Side-chain replacements in a nanobody modelled against the quinol monooxygenase YgiN

The starting design is a 125-residue nanobody (VHH) that lies across helices and strands of YgiN from Cytophagales, making most of its contacts through CDR3. All structures and all effects on binding described here are computed, and none has been measured. Residues are numbered sequentially along each chain, not by an antibody scheme.

Target sequence: MKTVKVTYKVSSNFAVQNMDNIKAFIEDIKKMNDPAIRYVSYLGSDKQTFTHIASFENDEAQKRFLSLPSFKSFQVKRDESGLEIGQDIDELSLVAATYKLFD

Starting nanobody sequence: EVQLVESGGGLVEAGGSLRLSCVASGLKFSPYAMAWFRQVPGQEREFVSHIRVRDGSTYYADSVKGRFTISRDNAKNAMYLQMNELKPDDTAVYYCAAVLGYVGDPVYAEVVNFWGQGTQVTVSS

Predicted starting complex, target first:
Amino acid sequence: MKTVKVTYKVSSNFAVQNMDNIKAFIEDIKKMNDPAIRYVSYLGSDKQTFTHIASFENDEAQKRFLSLPSFKSFQVKRDESGLEIGQDIDELSLVAATYKLFD
Amino acid sequence: EVQLVESGGGLVEAGGSLRLSCVASGLKFSPYAMAWFRQVPGQEREFVSHIRVRDGSTYYADSVKGRFTISRDNAKNAMYLQMNELKPDDTAVYYCAAVLGYVGDPVYAEVVNFWGQGTQVTVSS
């Protein structure tokens, strides 16, 4: 199991487009119906900072997600927009949860 | 428009050396990692090496470890692969690759965001 947190800040004029791009690849994750992928994206109170938390049961699940065309498109559009604060990427260890991430 | 252009390929005798270069244009942001892959016709692209942009950490396929050295020049937006002690089995088209998001070791071809056009390396026996 691997959990990754990604935090970045977009310009205010890109925030709405970034949310739309996120919704698009999240819909593709939903279509995969893959129980080995857990993904959530949050918008901070400044309306510009995004935090993504993704968990994968194994490397194959992560590879299936990372290869999605809509996710690759999102990555390019986000980075081409001119991030105000670049990606901060942290691999997290699960300490505890009130629910099972994977069965 | 992002373009990755490889150069430095050629014909070399076994035991020789080559230095490949990859220059990125239109890449106005820092990728997470840059990598070298190679491909023999009829086979899948094989991971060779990668370098993480932020901390400079490197990773090598076992088949090239100790013989190949990956490096990056941030000022020139360029990546290099120094290939020493070349063997006939190293003959392939070598591709530069850029990856925008988090990946472990090794980088998988399926997650690459940008590919170069490739440069041929031929090692004669």

On the target's strands, binder Y102 rests against K2, V4 and I89 and hydrogen-bonds to E91, while Y32 of CDR1 also touches I89. Binder R54 of CDR2 and the backbone of L100 bond to the target's loop residue Q87. On the helices, binder L100 contacts Q75 and V76, Y108 and E110 contact K63, and V111 contacts L66. The backbones of binder E110 and V112 bond to target K72, and binder N113 bonds to Q75. Each variant is built on and compared with the reference, the best design up to that point. Replacements always refer to the binder.

L100A, in CDR3, scores below the starting design. Alanine keeps the backbone bond to target Q87 and the contact with Q75 but no longer reaches V76. The lost hydrophobic contact is the likely cost.

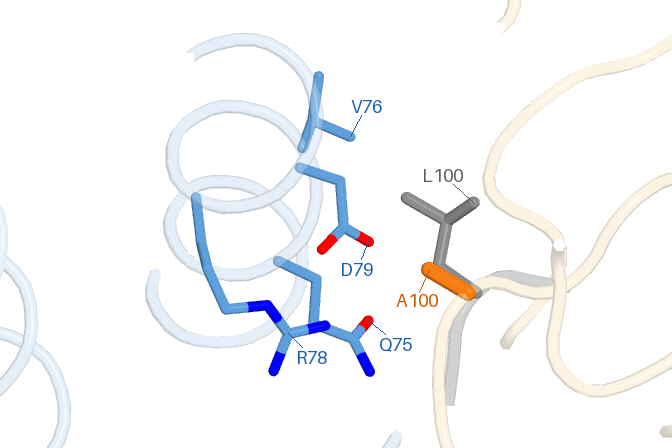
L100A near target Q75, V76 and D79, with the old side chain in gray, the new one in orange and target residues in blue. These views use one predicted model apiece and draw its polar contacts as dashes; only those that persist from model to model count as bonds in the text.

F29S+G104N, in CDR1 and CDR3 respectively, is predicted to bind better and becomes the reference. The old phenylalanine only grazes target D79, whereas serine hydrogen-bonds to it. Glycine hardly meets target K2, whereas asparagine, whose amide can both donate and accept, bonds to K2, D59 and Q62. Binder L100 also gains contact with D79, and Y102 a bond to K2. Both replacements plausibly suit their polar surroundings, but their contributions cannot be separated.

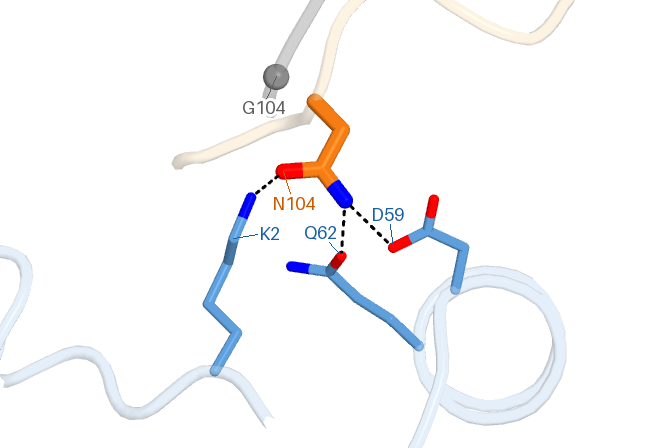
G104N with target K2, D59 and Q62.

R54V+L100Y, in CDR2 and CDR3, scores below the reference. Valine cannot make the arginine's bond to the backbone of target Q87 and finds no lasting contact, while tyrosine keeps the leucine's partners. Binder E110 gains packing against K63, but the bonds from S29 to target D79 and from N104 to D59 disappear. Either replacement could be responsible.

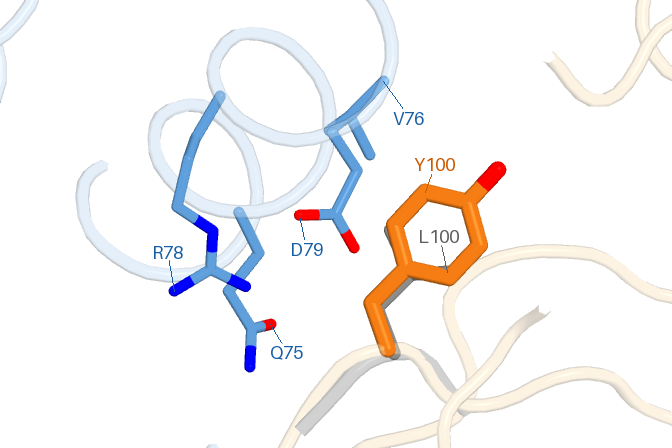
L100Y with target Q75, V76, R78 and D79.

With Y102R in CDR3, predicted binding is far worse. Tyrosine covers target V4 and I89 and bonds to K2 and E91, but the arginine variant cannot be placed reliably on the target. Losing the ring while bringing a positive charge toward K2 is a possible cause.

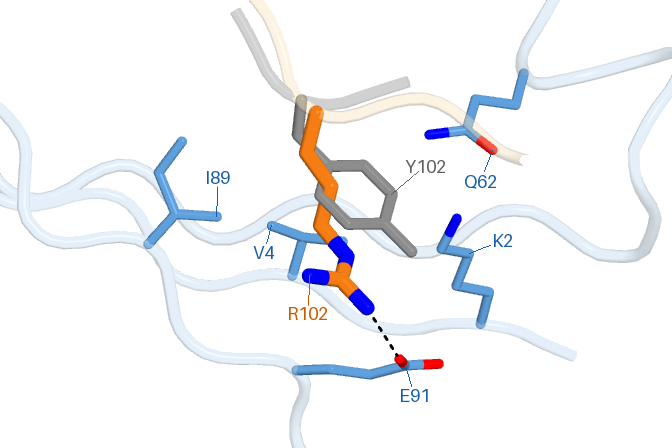
Y102R with target K2, V4, I89 and E91.

Y102N+N113V, both in CDR3, also scores far below the reference. Its binding mode is uncertain, so no new contacts can be described. Asparagine offers little to replace the ring on the target's strands, and valine cannot reproduce the side-chain bond of N113 to target Q75.

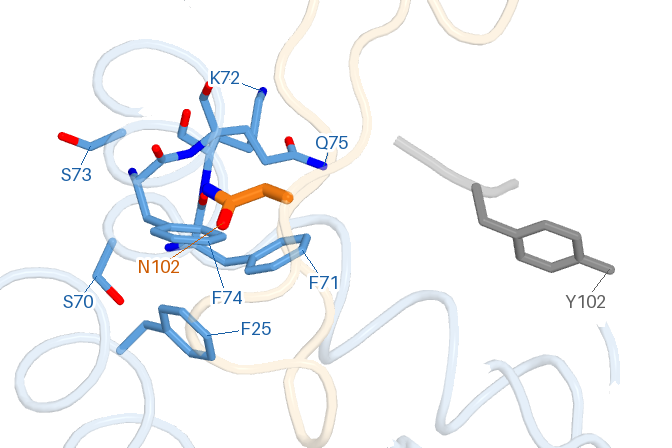
Y102N, with the variant laid onto the earlier design's pose and target F25 and S70 through Q75 drawn.

E110Q, in CDR3, leaves the score about unchanged and is not kept. Neutral glutamine gives up the salt bridge to target K63 but retains the backbone bond to K72, and binder N104 loses its bond to D59. The salt bridge therefore appears to contribute little.

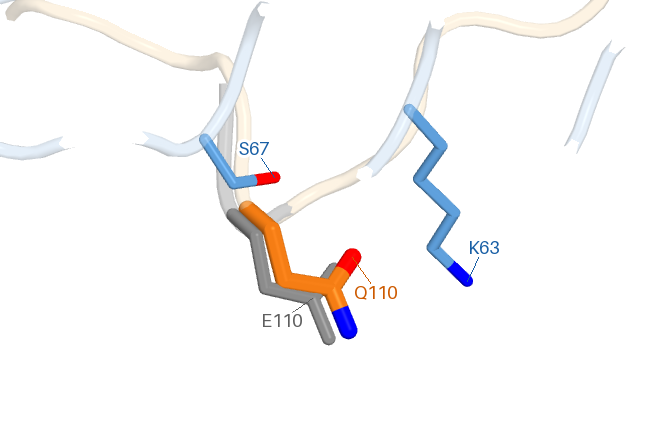
E110Q with target K63 and S67.

K28H+Y102N, in CDR1 and CDR3, is predicted to bind far worse. In the reference, binder K28 lies against target E80, but the model finds no dependable arrangement for this variant. Y102N has now fared badly with two different partners, which makes it the likelier cause, although it is not tested alone.

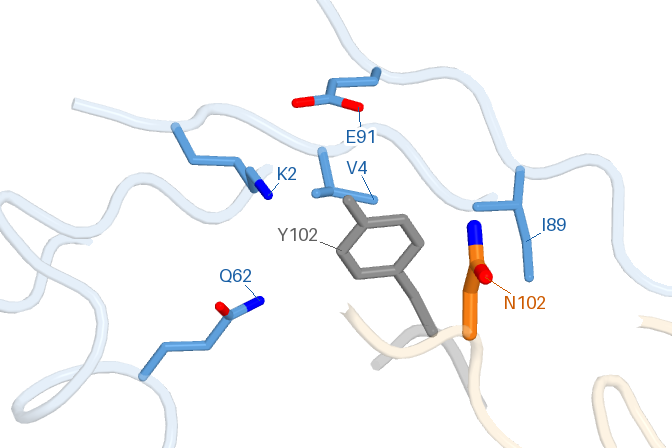
Y102N laid onto the earlier design's pose, with target K2, V4, I89 and E91.

E110Q+N113D, both in CDR3, falls far below the reference. Glutamine still touches target K63 and keeps the backbone bond to K72. Aspartate loses the asparagine's bond to Q75 and only brushes K72 and Q75, while binder L100 loses contact with D79. Because E110Q alone is neutral, N113D probably accounts for the drop. Aspartate has the shape of asparagine, but its side chain is charged and cannot donate a hydrogen bond.

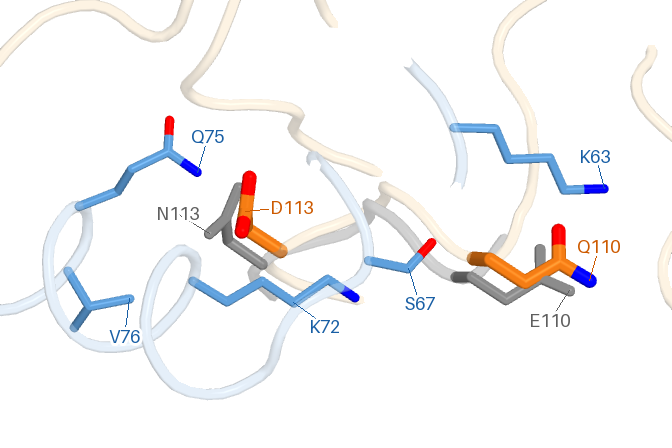
E110Q+N113D with target K63, K72, Q75 and V76.

Y102E scores about level with the reference, which is retained. Of the tyrosine's contacts, glutamate keeps only that with target V4, and binder N104 loses its bond to K2. The contacts do not explain this tolerance. A negative charge near K2 might compensate in a way that arginine and asparagine cannot, although no salt bridge is seen and the acidic E91 is also close.

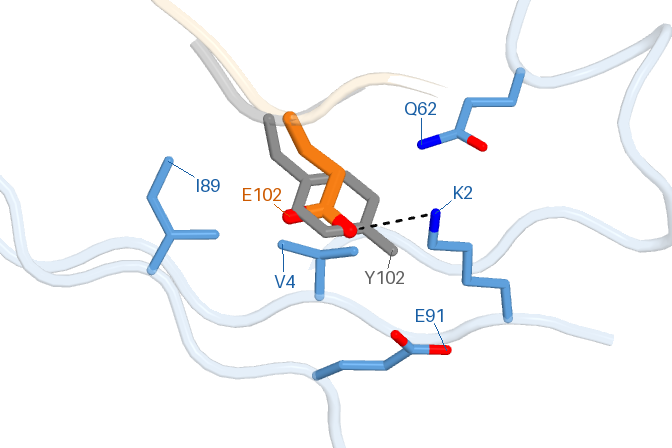
Y102E with target K2, V4, I89 and E91.

For V112E, in CDR3, the prediction is far worse binding. Valine bonds to target K72 through its backbone, which glutamate could in principle also do, yet the variant has no reliable pose. The small nonpolar side chain may help hold the loop against the helix in a way that a charged one does not.

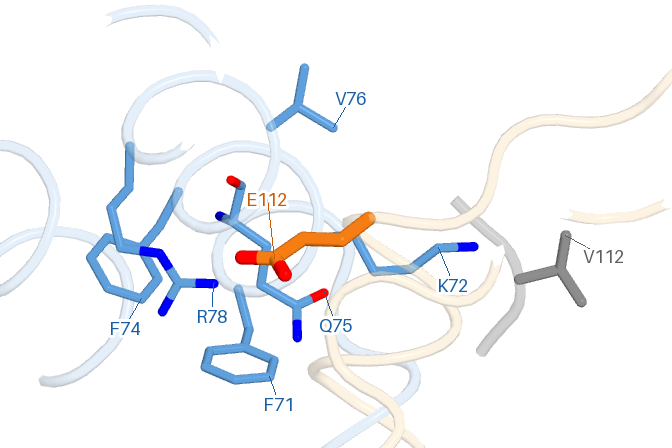
V112E laid onto the earlier design's pose, with target F71, K72, Q75 and V76.

L100Y on its own scores far below the reference. Tyrosine keeps contact with target D79 but loses Q75, V76 and the backbone bond to Q87, and binder Y102 loses its bond to K2. Together with L100A, this suggests a site that suits a medium-sized aliphatic side chain. It is unclear why tyrosine keeps its contacts and costs less when paired with R54V.

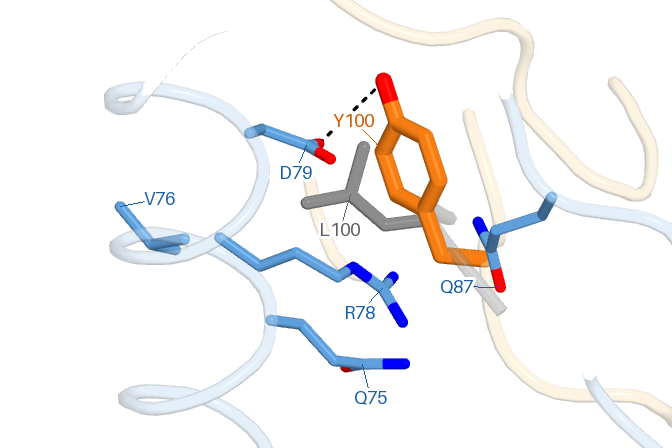
L100Y with target Q75, V76, D79 and Q87.

P106Y, in CDR3, scores above the reference and takes its place. Neither proline nor tyrosine makes a persistent contact with the target, so the contacts offer no explanation. Removing proline's backbone restraint may let the loop settle more favorably.

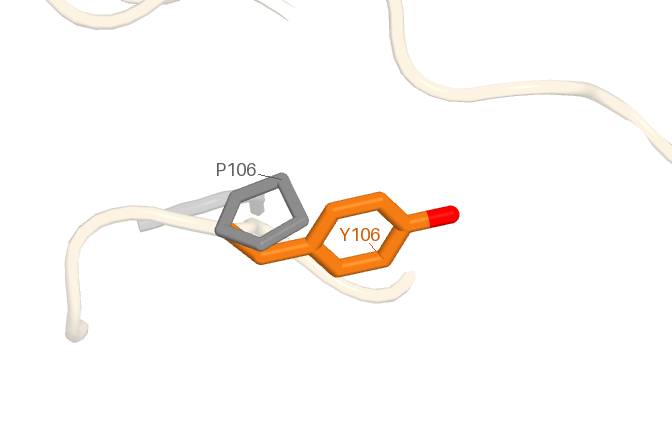
P106Y, with no target residue close enough to be drawn.

Y108K+F114H, both in CDR3, is predicted to bind far worse. Lysine still lies against target K63, as tyrosine does, but now sets one positive charge beside another. Histidine preserves the phenylalanine's contact with V76. Binder Y102 loses its bond to K2, and N104 its bonds to K2 and Q62. Charge repulsion is a plausible cause, though a contribution from F114H cannot be excluded.

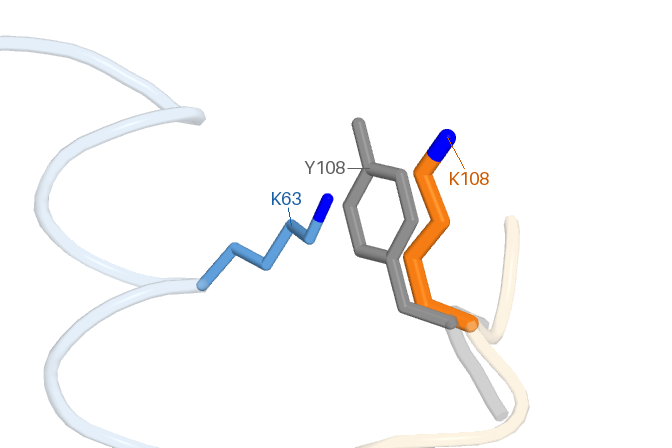
Y108K with target K63.

N104R scores below the reference. The asparagine's bonds to target K2, D59 and Q62 give way to a salt bridge with E91, and binder Y102 loses its bond to K2. Arginine also brings its charge close to K2, and the new salt bridge apparently does not offset these costs.

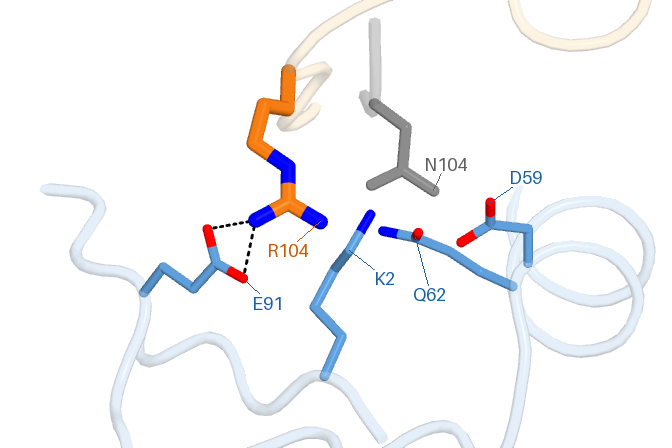
N104R with target K2, D59, Q62 and E91.

V111A, in CDR3, improves predicted binding and gives a new reference. Alanine keeps the valine's contact with target L66 and drops that with S67. Elsewhere, the backbone of binder L100 gains a bond to R78, and Y108 now touches and bonds to D59. The smaller side chain may allow the loop to seat more closely on the helices.

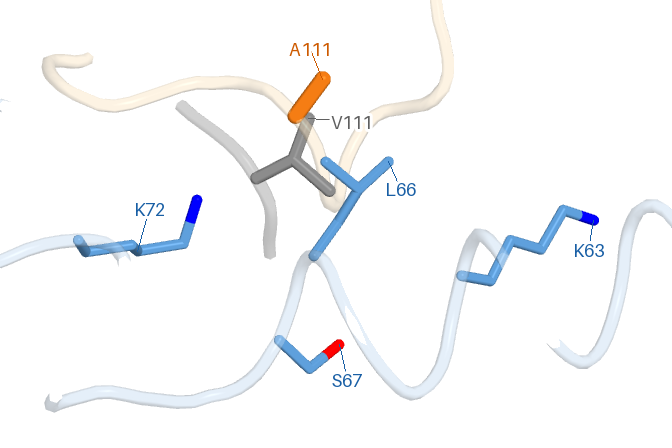
V111A with target K63, L66, S67 and K72.

E110N+F114Y, both in CDR3, scores below that reference. Asparagine trades the glutamate's contact with target K63 for a bond to S67 and keeps the backbone bond to K72. Tyrosine bonds to E80, where phenylalanine only skims V76. Binder L100 regains D79, but the contacts with R78 and D59 that came with V111A vanish. The new bonds may come at the price of shifting the loop, and neither replacement can be singled out.

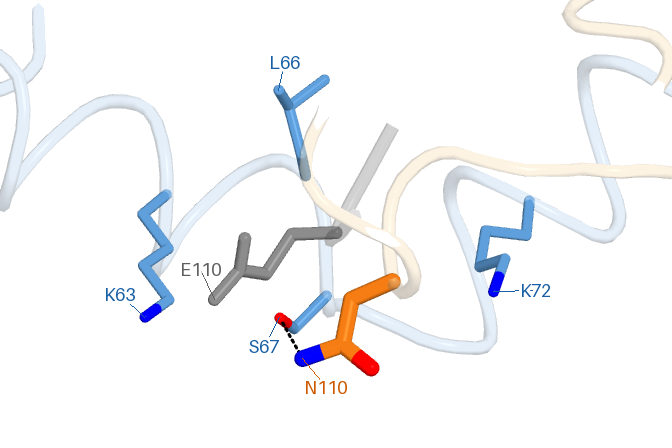
E110N with target K63, L66, S67 and K72.

The best design overall is F29S+G104N+P106Y+V111A. It scores far above the starting design, and its interface is modelled with confidence.

Final nanobody sequence: EVQLVESGGGLVEAGGSLRLSCVASGLKSSPYAMAWFRQVPGQEREFVSHIRVRDGSTYYADSVKGRFTISRDNAKNAMYLQMNELKPDDTAVYYCAAVLGYVNDYVYAEAVNFWGQGTQVTVSS

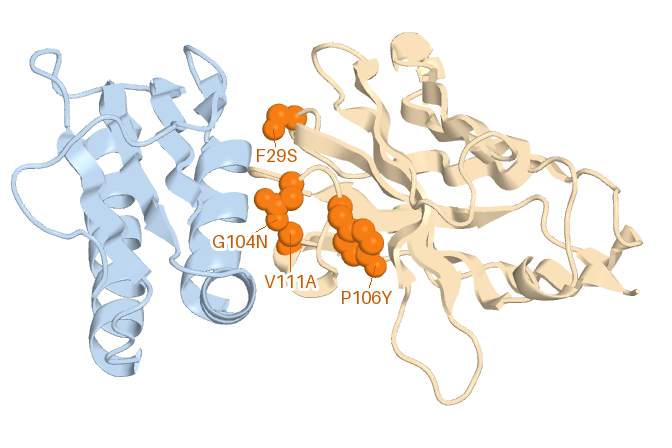
The whole final complex, with the target in pale blue, the binder in pale orange and the side chains that differ from the start as orange spheres.

For this target, the predictions favor a CDR3 that spans strands and helices. On the helices, they favor leucine at binder position 100 against Q75 and V76, alanine at 111 against L66, valine at 112 beside K72, and asparagine at 113 bonding to Q75. Tyrosine at 108 fits against D59, Q62 and K63, while 110 accepts glutamate or glutamine. Toward the strands, they favor tyrosine at 102 over V4 and I89, with glutamate tolerated, and a neutral amide at 104 near K2 and Q62. Tyrosine is preferred to proline at 106 despite making no steady contact. In the final model, binder K28, Y32 and R54 support the loop by meeting target E80, I89 and D88, respectively. The predictions disfavor positive charge near target K2 and probably K63, acidic residues at binder 112 and probably 113, and either shrinking L100 to alanine or enlarging it to tyrosine.